Side-chain replacements in a nanobody against a bacterial Trm112 family protein

The target was a bacterial Trm112 family protein: MPIKDELLKILCCPVSKETVRMMTKKELEQVNSHITDSSCILIEFRSVGGEIIDQKLEEGLITIDEKIIYQVRNNIPHMIPEQGIYVPIDFQFTQLEAT

The starting nanobody, numbered sequentially like the target, was: DVQLVESGGGVVQPGGSLRLSCVASGYTGIFLLMGWYRQAPGKEREKVAHIDINLRTKYADSAKGRFTISRDESKNTVYLQMNSLRPEDTAAYYCRAYDNDYYEIYWGQGTLVTVSS

Backbone model:
Amino acid sequence: MPIKDELLKILCCPVSKETVRMMTKKELEQVNSHITDSSCILIEFRSVGGEIIDQKLEEGLITIDEKIIYQVRNNIPHMIPEQGIYVPIDFQFTQLEAT
Amino acid sequence: DVQLVESGGGVVQPGGSLRLSCVASGYTGIFLLMGWYRQAPGKEREKVAHIDINLRTKYADSAKGRFTISRDESKNTVYLQMNSLRPEDTAAYYCRAYDNDYYEIYWGQGTLVTVSS
Repeated sequence: MPIKDELLKILCCPVSKETVRMMTKKELEQVNSHITDSSCILIEFRSVGGEIIDQKLEEGLITIDEKIIYQVRNNIPHMIPEQGIYVPIDFQFTQLEAT
Repeated sequence: DVQLVESGGGVVQPGGSLRLSCVASGYTGIFLLMGWYRQAPGKEREKVAHIDINLRTKYADSAKGRFTISRDESKNTVYLQMNSLRPEDTAAYYCRAYDNDYYEIYWGQGTLVTVSS
């Protein structure tokens, strides 16, 4: 069950106050592929609280500036500041092909 | 199918102006977020500006004061007014749109801007 649009309108990043949006399926797959790929040593997803993210995300909210991700599990957004996930500066979402 | 088509690129002298347009087709809703990105030869693609459904805007530092993003209220069309153009603004400019109905990002094919005397 997707997050209700009404809730998304009032949610913002608790750290930066930036508006958040749902991650695309392609964005989520790209993040998860790096989390689960043992060869992905140079790209590290780390929480604001300092923990390395090593489990796949089910769904995510991302700031409009694409800097911080918050997990959504069972349609519940986990919007706790320490649980925000930094998008590494050198990580880039692949967005070149429509197909 | 959703398609974004950019137009308005061209060759202009330093100090000149151009207005880019991006027209969406194949989408009946209103995009939550639309924006412009650019990629110069040999460089990574970078955000230039975005505008959301509430007309709130944000600009990259390189664009502030010279570029203005705007959006047609009745259509999914976004514009980029580029003034005081410099040679370093030479790039392919790409339109991007995010839809909140399907959580998808769409890109245009780009329009080339060359600033040269």

All structures and binding effects described here were predicted by computation, and none was measured.

Round 1 made the replacement I105H in the nanobody's CDR3, where Ile105 rested against target Thr24. It appeared that I105H left predicted affinity lower. The variant could not be placed reliably on the target, so a preference for nonpolar side chains here was only a tentative inference.

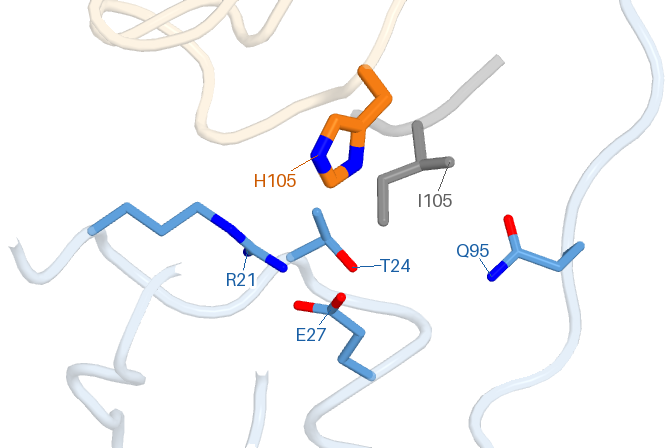
I105H is shown with the old side chain in gray, the new one in orange, and target Arg21, Thr24, Glu27 and Gln95 in blue. Dashes in these pictures mark polar contacts in a single prediction; the text goes by what most predictions agree on, which may be fewer bonds.

Round 2 introduced Y103R at a CDR3 tyrosine that lay against target Met22. The computed effect on binding was neutral, and the starting design remained the current lead. Arginine kept the Met22 contact and formed a salt bridge with target Glu59. Elsewhere the binder gained packing against target Leu8 and Lys9 but lost a hydrogen bond to Gln92, changes that may have offset one another.

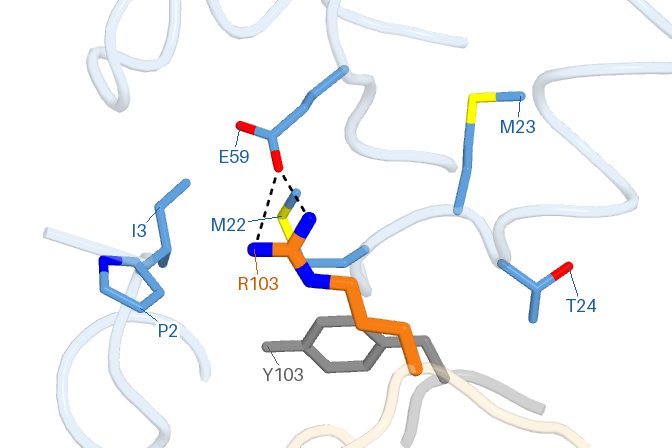
Y103R is shown with target Ile3, Met22 and Glu59.

Round 3 combined R56N and K58N in CDR2, where Arg56 grazed target Thr19 and Lys58 formed a salt bridge with target Glu18. The variant's modelled affinity probably stayed level with the current lead. Neither asparagine held a lasting contact, suggesting that the salt bridge had contributed little.

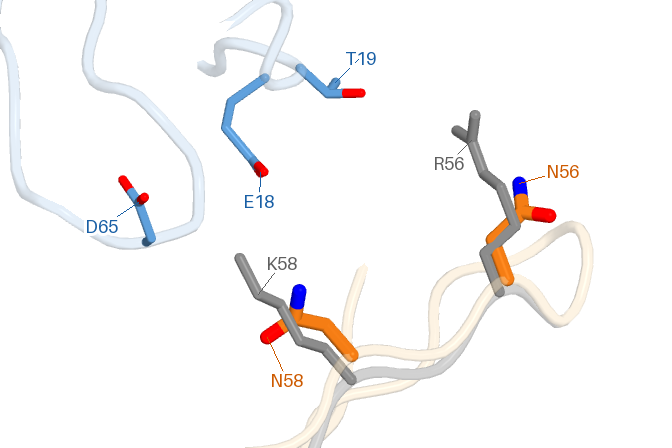
R56N and K58N are shown with target Glu18, Thr19 and Asp65.

Round 4 tested I105T, again replacing the isoleucine beside target Thr24. The binder bearing I105T was predicted to underperform the current lead. No dependable binding arrangement emerged, but the smaller, more polar threonine plausibly offered too little nonpolar surface.

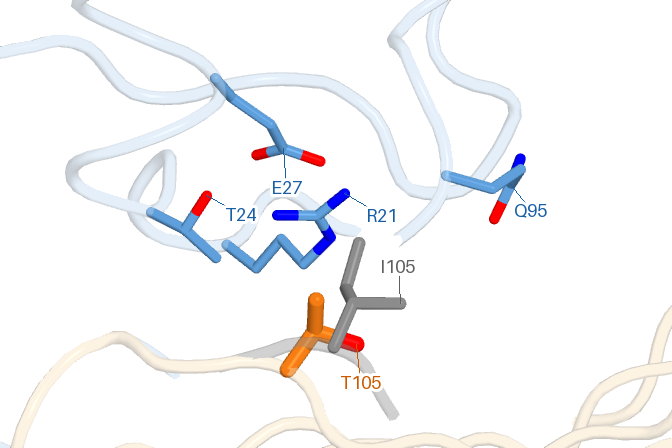
I105T is shown with target Arg21, Thr24, Glu27 and Gln95.

Round 5 paired L33E in CDR1 with R56S in CDR2. Leu33 had leaned on target Ile64, while Arg56 only brushed target Thr19. The pair seemed to leave predicted affinity where it was. Ser56 had no stable partner, and Glu33 still met Ile64, perhaps because its methylene groups could stand in for part of the leucine.

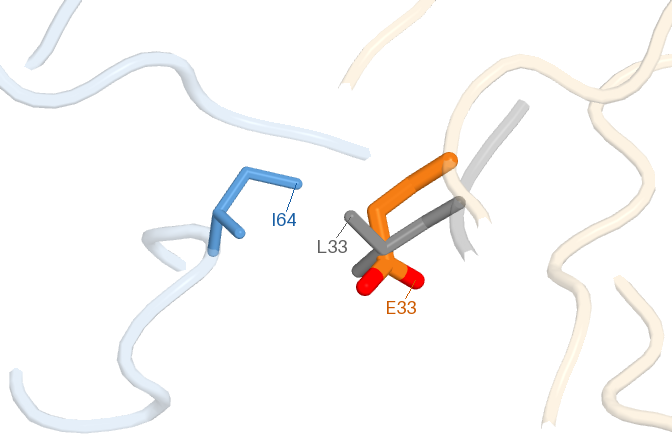
L33E is shown with target Ile64.

Round 6 applied I105F to the CDR3 isoleucine that contacted target Thr24. The predicted effect on binding was positive, and the variant became the current lead. Phe105 lay against both Thr24 and target Arg21, probably because its broad ring could also cover part of the long arginine side chain. Elsewhere the binder gained contacts with target Lys9, Thr19 and Leu96 and lost the hydrogen bond to Gln92. Binder Arg96 gave up its salt bridge with target Glu66 but also escaped the like charge of Arg21.

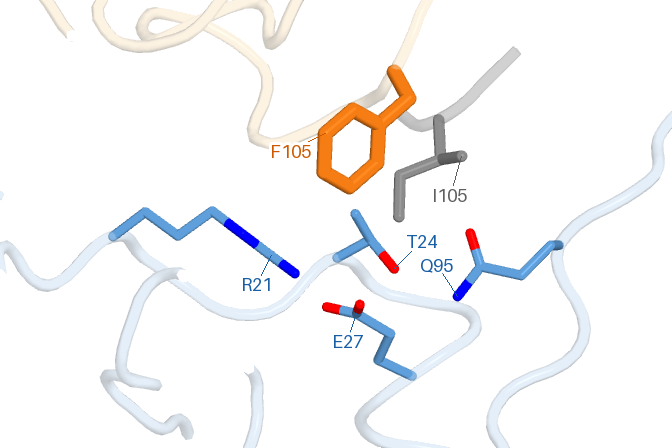
I105F is shown with target Arg21, Thr24, Glu27 and Gln95.

Round 7 reversed a CDR3 charge with E104K, at a glutamate that skimmed target Thr24 and Lys25. The variant's computed affinity probably matched that of the current lead. Lys104 only just reached Thr24, and binder Arg45 lost its contact with target Leu96. Charge seemed to matter little at this peripheral position.

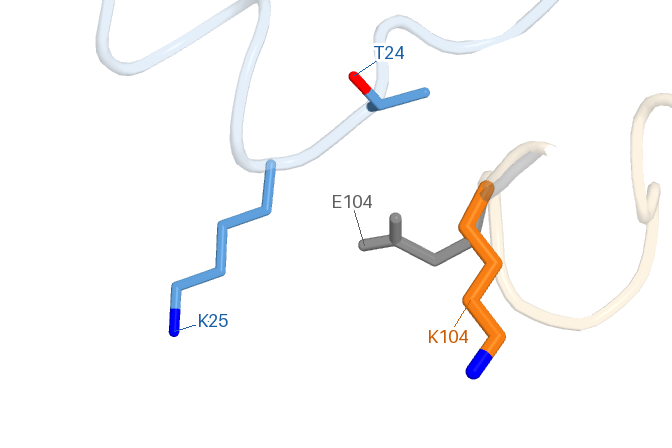
E104K is shown with target Thr24 and Lys25.

Round 8 introduced N100S in CDR3, where Asn100 made glancing contact with target Asp5. The binder bearing N100S outperformed the current lead in the predictions, and the replacement was carried forward with I105F. Ser100 formed a hydrogen bond with Asp5, its shorter side chain apparently placing a donor at a suitable distance from the carboxylate. Binder Ile30 also settled against target Asp5 and Lys9, while binder Arg45 left target Leu96.

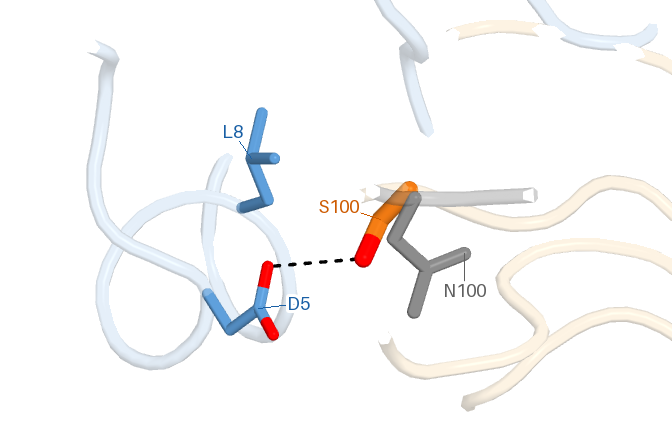
N100S is shown with target Asp5 and Leu8.

Round 9 tested R56K in CDR2, where Arg56 now donated a hydrogen bond to the backbone of target Lys17. It appeared that R56K left predicted affinity far lower. Lysine instead formed a salt bridge with target Glu18, and binder Ile30 and Leu32 lost packing against target Asp5, Lys9 and Arg21. Arginine's backbone bond may have steadied CDR1 as well. The starting design lacked that bond, which could explain why asparagine and serine had been tolerated earlier.

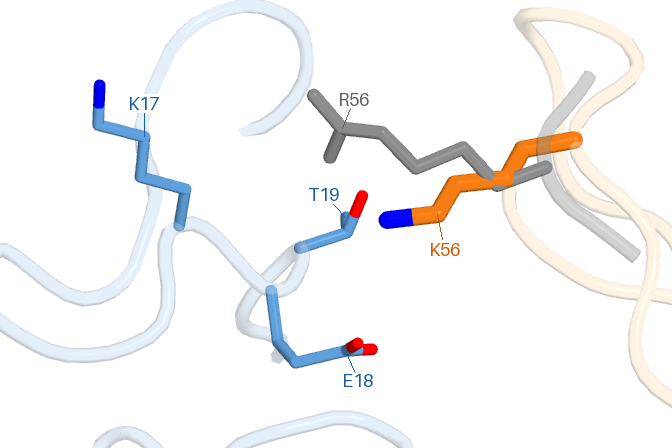
R56K is shown with target Lys17, Glu18 and Thr19.

Round 10 made R96I at the base of CDR3, where Arg96 lightly touched target Gln95. The computed effect on binding was strongly negative. The variant yielded no trustworthy placement on the target, and the arginine's faint contact did not explain so large a loss.

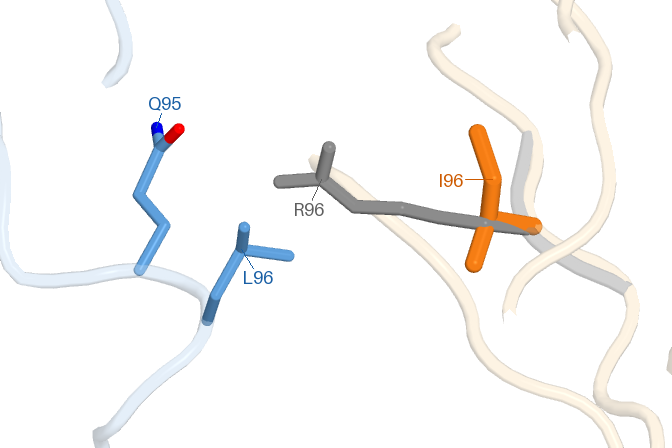
R96I is shown laid onto the earlier design's pose, with target Gln95 and Leu96.

Round 11 introduced E104Y at the CDR3 glutamate on the fringe of target Thr24. The variant's modelled affinity probably sank far below that of the current lead. Tyrosine made no closer contact, binder Ile30 came away from target Asp5 and Lys9, and binder Arg96 approached the like charge of target Arg21. Since lysine had been tolerated in an earlier lead, the bulky ring may have shifted the loop, although the local contacts did not establish this.

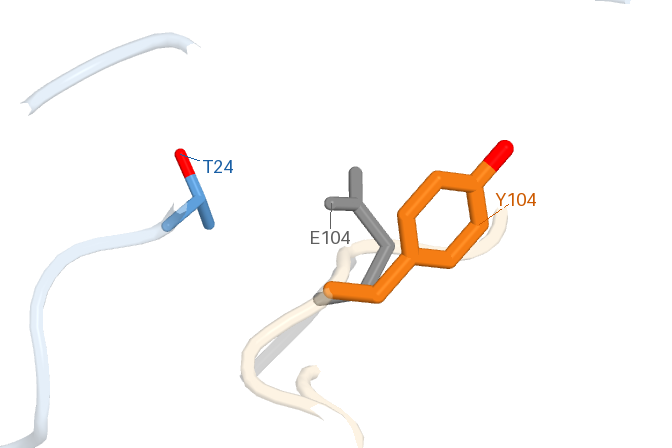
E104Y is shown with target Thr24.

Round 12 tested Y98W in CDR3, where Tyr98 lay against target Arg21 and hydrogen-bonded to the backbone of target Met22. The binder bearing Y98W was predicted to perform like the current lead, and the replacement was not kept. Tryptophan preserved both interactions and added packing against Met22, suggesting that either hydrogen-bonding aromatic residue could serve.

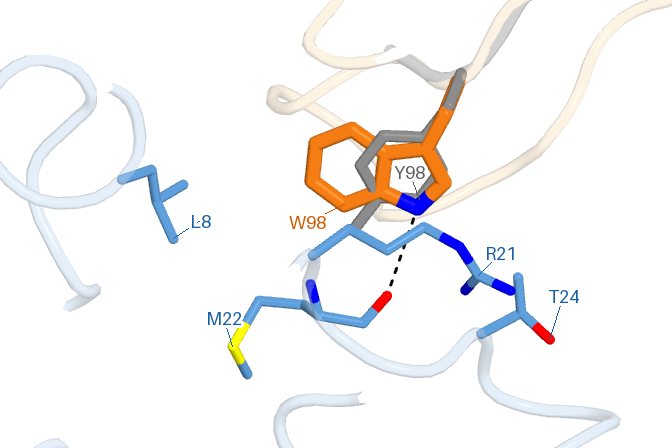
Y98W is shown with target Leu8, Arg21, Met22 and Thr24.

Round 13 combined I53Y and N54K in CDR2. Ile53 had scarcely reached target Lys9 and Thr19, and Asn54 had hydrogen-bonded to Thr19. The pair seemed to leave predicted affinity far higher, and both replacements joined the current lead. Tyr53 packed against Lys9 and Thr19 and hydrogen-bonded to the Lys9 backbone, whereas Lys54 had no consistent partner. In CDR1, Ile30 exchanged its packing for a backbone hydrogen bond to Lys9, and Leu32 moved from target Arg21 to Lys9 and Thr19. The contacts suggested a snugger fit around the tyrosine, but neither replacement was tested alone.

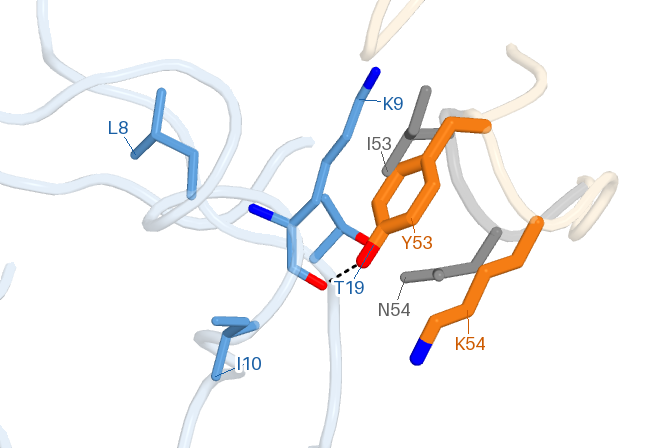
I53Y and N54K are shown with target Leu8, Lys9, Ile10 and Thr19.

Round 14 made K58G in CDR2, where Lys58 now formed a salt bridge with target Asp65 while lying near target Lys67. The variant's computed affinity probably stayed level with the current lead, which was retained. Glycine made no lasting contact, and binder Arg45 gained one with target Gln95. Removing an attraction and a repulsion together may have had little net cost.

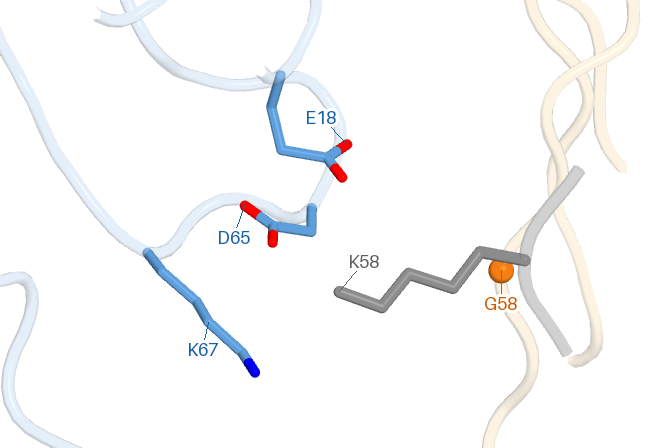
K58G is shown with target Glu18, Asp65 and Lys67.

Round 15 paired S100G and F105I in CDR3, where Ser100 hydrogen-bonded to target Asp5 and Phe105 covered target Arg21 and Thr24. The binder bearing both was predicted to underperform the current lead by a wide margin. Gly100 merely grazed the target, and Ile105 kept only Thr24. Binder Arg96 gained a salt bridge with target Glu27, but binder Asp101 neared the like charge of Asp5 and binder Leu32 left target Lys9. Loss of the hydroxyl, the ring or both could have been responsible.

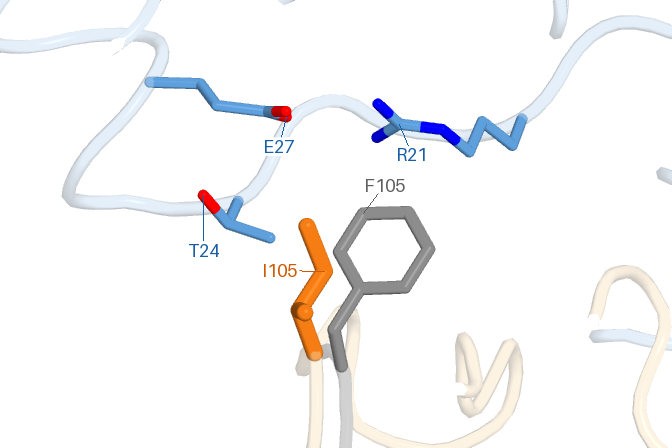
F105I is shown with target Arg21, Thr24 and Glu27.

Round 16 combined L33H in CDR1 with Y53R in CDR2, replacing the leucine against target Ile64 and the tyrosine against target Lys9 and Thr19. The modelled effect on binding was strongly negative. His33 still contacted Ile64, but Arg53 lost the tyrosine's interactions and set a positive charge beside Lys9. The Ile30 bond to Lys9 also vanished, as did the contacts of binder Leu32 and Asp52 with Thr19. Repulsion and lost packing at position 53 were plausible causes, although a contribution from L33H could not be excluded.

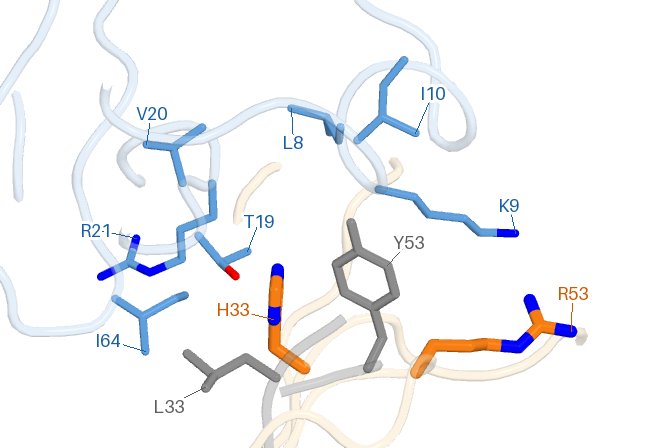
L33H and Y53R are shown with target Lys9, Thr19 and Ile64.

The best design overall came from round 13 and carried I53Y, N54K, N100S and I105F. It was predicted to bind far better than the starting nanobody, and its interface was modelled with confidence.

Its sequence was: DVQLVESGGGVVQPGGSLRLSCVASGYTGIFLLMGWYRQAPGKEREKVAHIDYKLRTKYADSAKGRFTISRDESKNTVYLQMNSLRPEDTAAYYCRAYDSDYYEFYWGQGTLVTVSS

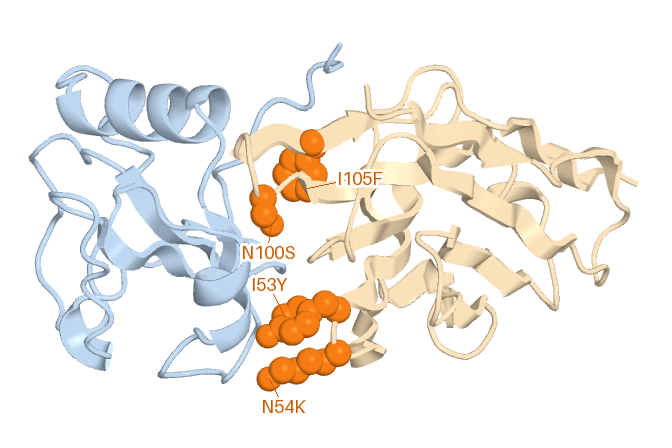
The whole final complex is shown with the target in pale blue, the binder in pale orange, and the side chains that differ from the start as orange spheres.

Overall, the predictions favored aromatic packing and well-placed hydrogen bonds over added salt bridges. In CDR3 they favored phenylalanine at 105 against target Arg21 and Thr24, serine at 100 for target Asp5, and tyrosine or tryptophan at 98 for target Arg21 and Met22. In CDR2 they favored Tyr53, introduced together with Lys54, against target Lys9 and Thr19, and Arg56 for the backbone of target Lys17. Binder Ile30, Leu32 and Asp52 supported that patch, while Leu33, His50 and Asp52 covered target Ile64. Binder positions 58 and 103 tolerated the replacements tried. The predictions argued against histidine or threonine at 105, isoleucine at 96, tyrosine at 104, lysine in place of the backbone-bonded Arg56, and the pairs S100G with F105I and L33H with Y53R.